The target is a carrier domain-containing protein from Aurantimicrobium: MSTMFEETFIAHALRDYLRPIAGESEVKWMDLSLSAGEPVDAICMGLGIAEHFSVSLPPLFVEKIEAIEGLREIESQFIQEKLANLPTWWELAS

The starting design is a 66-residue minibinder with two helices: MSESEIRRLRRIAYYAEFITYLIVRLILVILEDEEGMSEEEKKEKREKIDRLTKAIIRLLKELAKE

Folding the sequences together gives this model.
């Protein structure tokens, strides 16, 4: 079973990954959820940011997000929808 | 549809989606049964409600700019 520490780690890593791509003003939305002790909500917002800016995530990162346990239905549905909408890792750049 | 109109619609959808998600989360937090909660857990629930409400208001302000 995932701990809050693991989700918090994932949320911070996602924020740091997105910051140079989406900008500080966008990743600040994740900080609202993180400061409230809601790292899964922060992950969801980060995935929304990734979708908006067409950012693909490394496969290992996707695997970590998919492995999160104990999710509420709305969290699980949101995460799966966003992951499905992201560009695949090998569709980067041209 | 022009490229600028597409970008505006995407921004609107972006903020609306966050707002919708957070509203559902806020309702679920409000509906959490307080029976069996410690005083610290009740305080954490109240702080969570406050932070979610503020996040929703900030996102509504961003949406209003569109």

The target's site is mostly helical. It offers nonpolar surface at W29, L32, A36, C44, M45, I49, I74 and F78, alongside acidic residues such as E26, E38, D41 and E75 and the basic K28, R72 and K82. All structures and outcomes here are computed predictions, not experimental measurements.

Problem: Does R25Y, in the binder's first helix, weaken predicted binding?

Solution: Yes, predicted binding is far weaker, with no reliable pose. Binder R25 forms salt bridges with target E38, D41 and E75, an acidic cluster that neutral tyrosine probably cannot satisfy. The starting design stays.

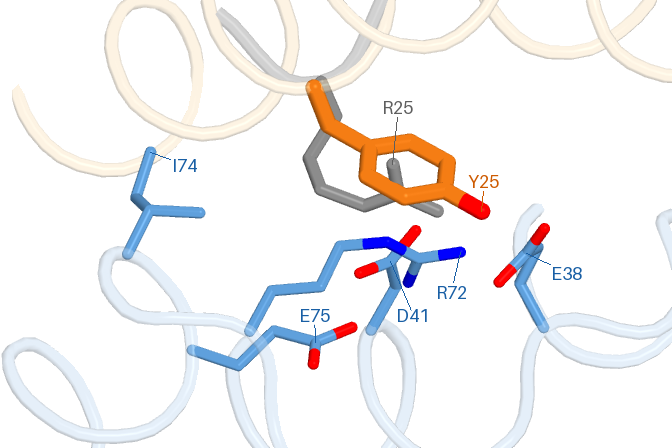
R25Y overlaid on the earlier pose, with the old side chain gray, the new one orange, and target E38, D41, R72, I74 and E75 blue. The close-ups each come from a single predicted structure, whose polar contacts are dashed; the discussion ignores those that don't recur across predictions.

Problem: Does modelled binding get worse or better with R7E, K48H and A55L?

Solution: Better, the model predicts. On the second helix, binder A55 reaches only target L32, whereas leucine also covers S33, A36 and E38. Binder E7 gains a hydrogen bond to target H52 as binder R10 loses one, and binder H48 replaces a salt bridge to target E38 with a hydrogen bond. Fuller packing may help, but no substitution is isolated. All three carry forward.

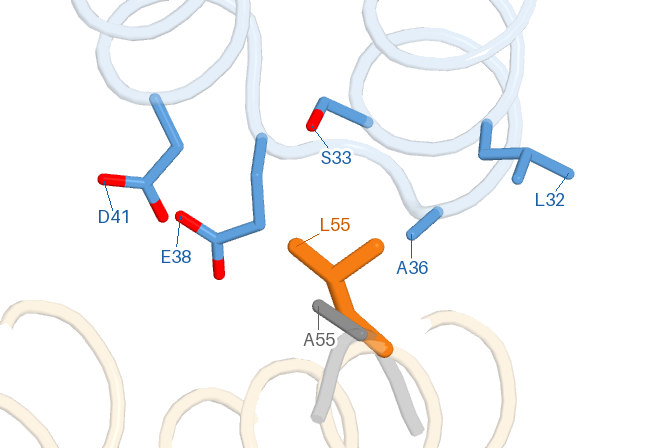
A55L beside target L32, S33, A36, E38 and D41, with the old binder overlaid on the new pose.

Problem: Is the R51L mutant predicted to bind more tightly than the best design so far?

Solution: No, predicted binding is far weaker, and the binder's placement becomes uncertain. Binder R51 lies against target loop residue G37 and pairs with its neighbour E38. Leucine has no charge to offer there, which probably explains the loss.

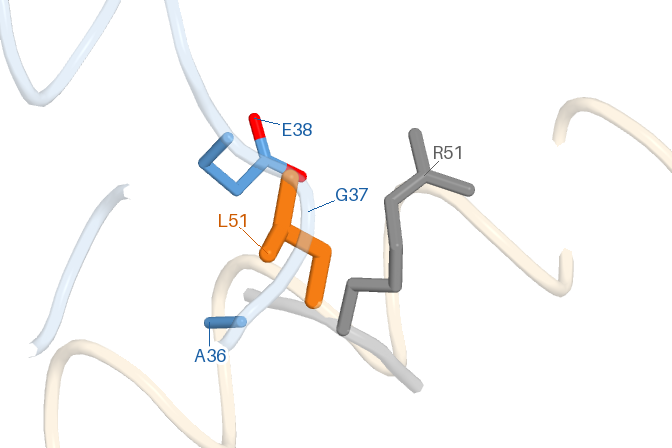
R51L overlaid on the earlier pose, near target A36, G37 and E38.

Problem: Is E32L, in the binder's loop, expected to make a weaker binder?

Solution: Yes, a weaker one is expected. Binder E32 forms a salt bridge with target R72, while leucine finds no lasting partner. A new hydrogen bond from binder Y21 to target D41 apparently does not compensate.

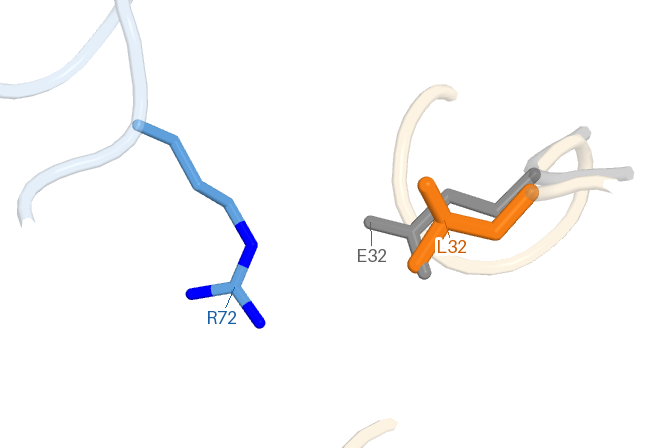
E32L beside target R72.

Problem: Do E17Q, Y21F and L22H, all in the first helix, worsen or improve predicted binding?

Solution: They most likely worsen it, by this prediction. Glutamine gives up binder E17's salt bridge with target K82, a plausible cost. Binder F21 keeps tyrosine's contacts with target C44, I74 and F78, and binder H22, like leucine, meets target D41. Elsewhere, packing on target M45 and W29 thins, so the blame may be shared.

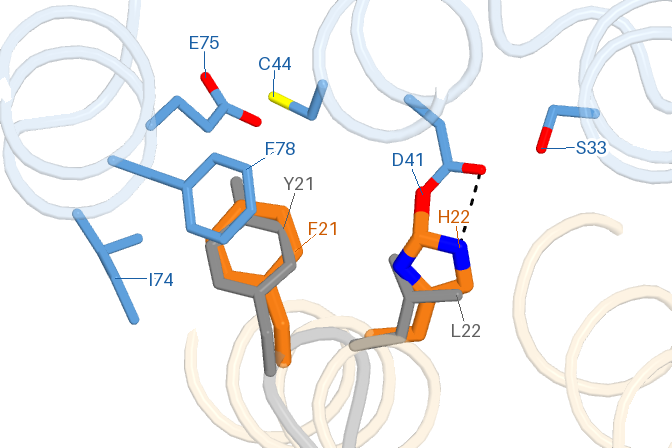
Y21F and L22H among target S33, D41, C44, I74, E75 and F78.

Problem: With L22V, L55Y and R58E, is modelled binding tighter?

Solution: No, it is modelled as weaker. Binder Y55 keeps leucine's contacts and adds hydrogen bonds to target S33 and D41. However, the shorter binder V22 scarcely reaches target D41, and binder E58 loses arginine's hydrogen bond to target S35. These losses may outweigh the gains.

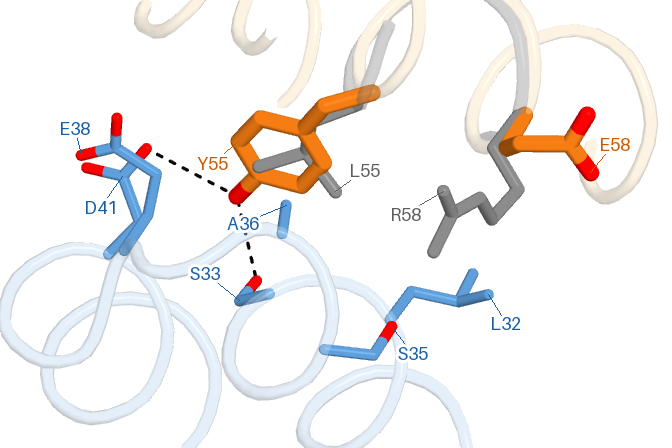
L55Y and R58E near target L32, S33, S35, A36, E38 and D41.

Problem: Might I19Y, Y21V and R25S weaken predicted binding?

Solution: Yes, the predicted drop is large, and no dependable pose emerges. Beforehand, binder I19 touches target W29, binder Y21 spans target C44, I74 and F78, and binder R25 engages the acidic cluster. Losing that positive charge could suffice, as R25Y suggests, though the other substitutions may contribute.

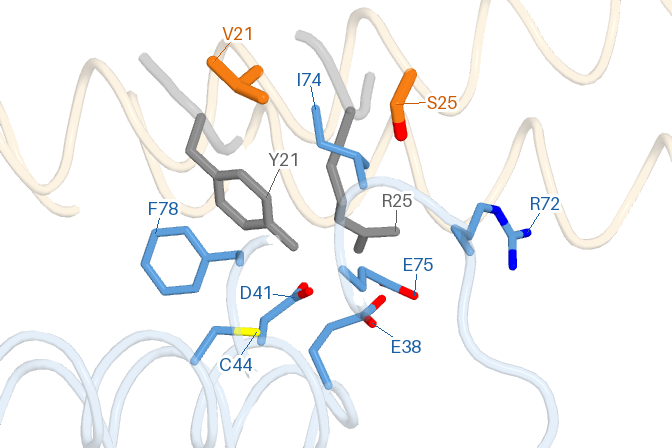
R25S and Y21V near target E38, D41, C44, R72, I74, E75 and F78.

Problem: Is computed binding worse or better with R10N, Y21K and L59W?

Solution: It is computed to be far worse. Binder K21 keeps target F78 but loses C44 and I74, suggesting that a charged chain is a poor substitute for a ring on this nonpolar patch. Binder W59 adds target M45 to leucine's contacts, while binder position 10 only grazes target H52 either way.

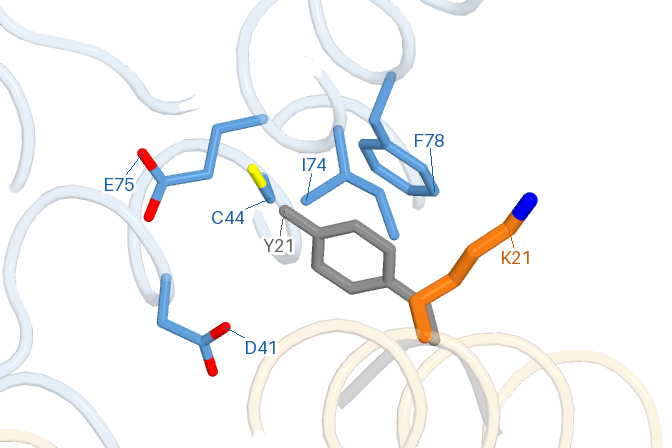
Y21K beside target D41, C44, I74, E75 and F78.

Problem: Does a mutant with L22N, L28T and R51W have tighter predicted binding?

Solution: No, predicted binding is far weaker, without a trustworthy pose. The original leucines, binder L22 and L28, rest on target D41 and I74 respectively, and both become polar. Tryptophan also removes the charge that pairs with target E38, probably repeating the cost of R51L.

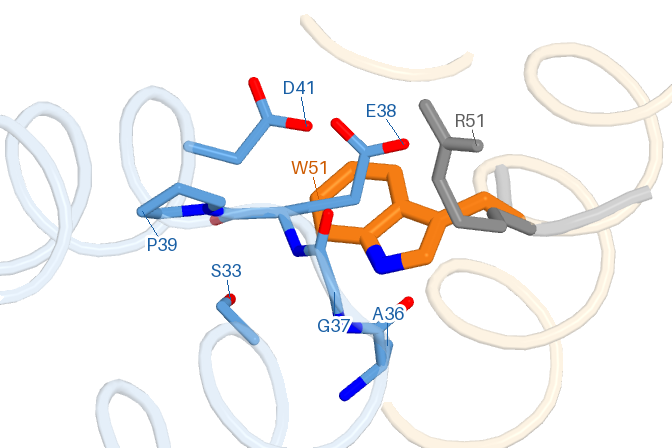
R51W overlaid on the earlier pose, near target S33, A36, G37, E38, P39 and D41.

Problem: Are Y14S, F18K and L55H expected to make a weaker binder?

Solution: Yes, a far weaker one is expected, and its position is unresolved. Binder Y14 normally covers target M45, I49 and H52, binder F18 covers target D41, C44 and M45, and binder L55 sits by target L32 and A36. Small or polar replacements probably strip away much of this packing.

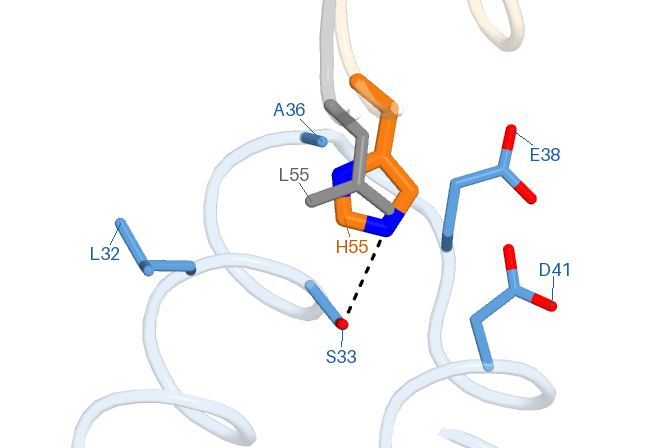
L55H beside target L32, S33, A36, E38 and D41.

Problem: Which way does predicted binding move with Y21E and R51K?

Solution: It is predicted to get far worse, leaving no clear pose. Glutamate removes binder Y21's ring from target I74 and F78 and may be repelled by target D41 and E75. Lysine preserves binder R51's charge, though perhaps not its reach to target E38.

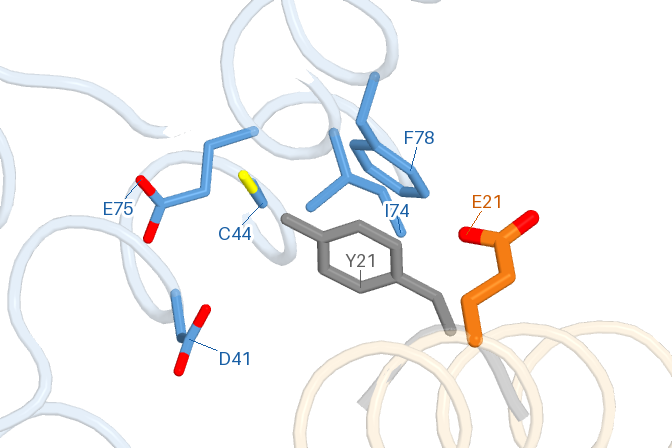
Y21E overlaid on the earlier pose, near target D41, C44, I74, E75 and F78.

Problem: Do H48R and E62D, both in the second helix, tighten modelled binding?

Solution: No, modelled binding is far weaker, and the binder cannot be placed reliably. Binder H48 hydrogen-bonds to target E38, while binder E62 pairs with target K28 and lies against W29 and L32. Aspartate may fall short of these partners, but the contacts do not explain so large a loss.

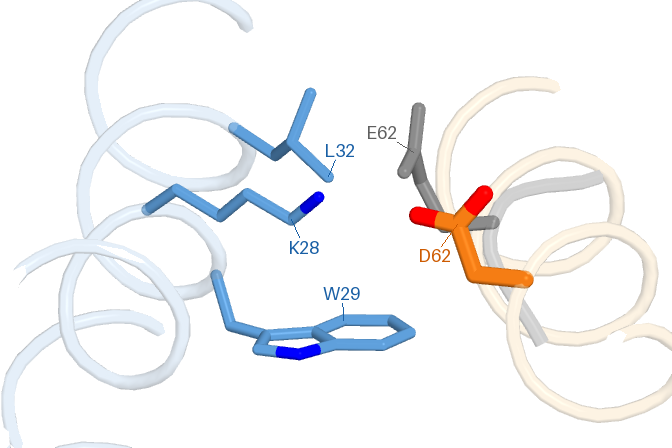
E62D beside target K28, W29 and L32.

Problem: Do R10M and L55I weaken computed binding?

Solution: Yes, it is computed to be weaker. Binder I55 retains target A36 and E38 but loses L32 and S33, perhaps because isoleucine branches closer to the backbone. Binder M10 now settles against target H52, while binder E7 loses its hydrogen bond there.

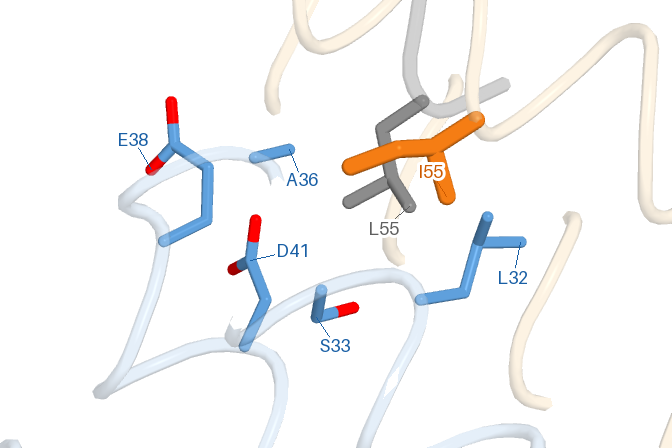
L55I beside target L32, S33, A36, E38 and D41.

Problem: Does predicted binding get worse or better with L22Y?

Solution: Far worse, the model predicts, with no convincing pose. Binder L22 sits against target D41, where there may be too little room for tyrosine. Histidine, valine and asparagine here also appear in losing mutants, though always with other substitutions.

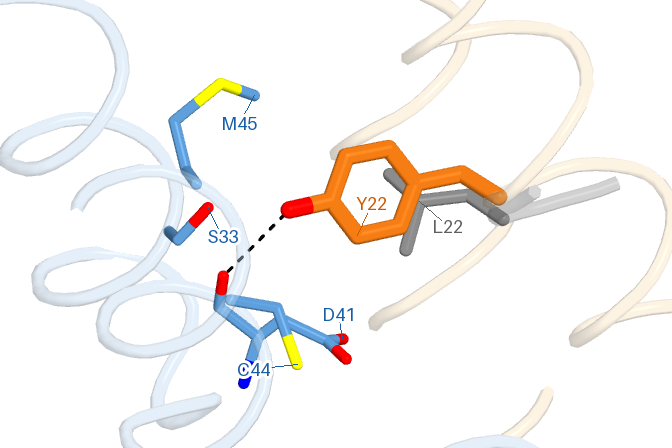
L22Y beside target S33, D41, C44 and M45.

Problem: Is the Y15K mutant predicted to bind more tightly than the best design so far?

Solution: Yes, predicted binding is far tighter. On the first helix, binder Y15 hydrogen-bonds to target E26 and touches W29 and M45. Lysine gives up target M45 but stays against W29 and forms a salt bridge with E26. That charge pairing probably drives the gain, and Y15K carries forward.

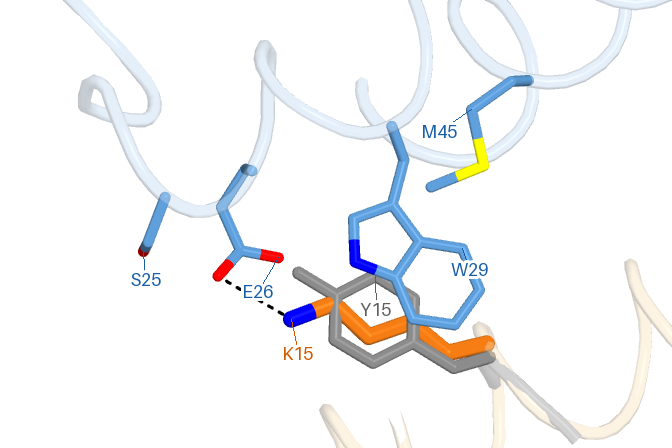
Y15K beside target S25, E26, W29 and M45.

Problem: Might L55F and L59V weaken modelled binding?

Solution: Yes, it is modelled as far weaker. Binder F55 trades target E38 for D41, and the shorter binder V59 keeps target W29 but loses L32. Both leucines may simply fit better, although their effects cannot be separated.

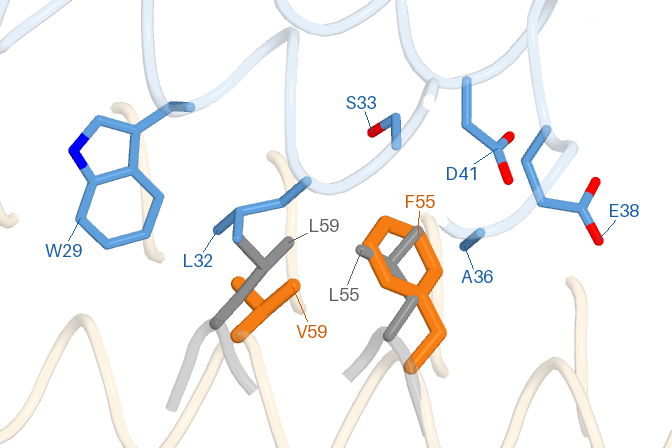
L55F and L59V near target W29, L32, S33, A36, E38 and D41.

Problem: Is predicted binding worse or better with F18Y and R25K?

Solution: It is predicted to be better. Binder Y18 keeps phenylalanine's packing, adds target W29, and hydrogen-bonds to target S33 and the backbone of D41. Binder K25 preserves the salt bridges to the acidic cluster without arginine's close approach to the positive target R72. Either substitution could help, and both are kept.

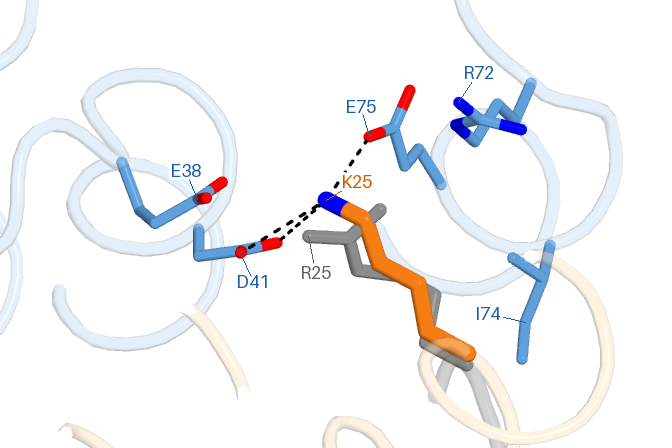
R25K beside target E38, D41, R72, I74 and E75.

The best design overall carries R7E, Y15K, F18Y, R25K, K48H and A55L, and is predicted to bind far better than the start, with a confidently modelled interface: MSESEIERLRRIAYKAEYITYLIVKLILVILEDEEGMSEEEKKEKREHIDRLTKLIIRLLKELAKE

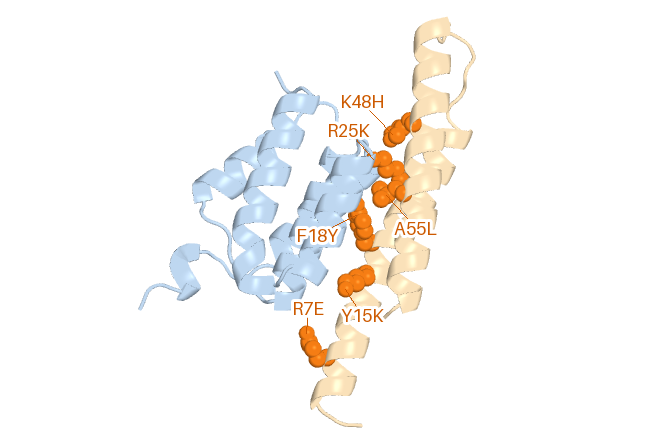
The final complex, with the target pale blue, the binder pale orange, and side chains that differ from the start as orange spheres.

The predictions favor a binder that matches the target's charges: lysine at binder position 15 for target E26, lysine or arginine at 25 for target E38, D41 and E75, arginine at 51 for target E38, and glutamate at 32 for target R72. Single substitutions support the importance of each position.

Between these pairs, they favor aromatic rings at binder positions 14, 18 and 21, over target M45, C44, I74 and F78, and leucines at binder positions 22, 55 and 59, although that evidence comes mostly from combined substitutions. They argue against neutralizing the paired charges, replacing the rings at 14, 18 and 21 with small or charged residues, or putting bulky aromatics at 22 or 55.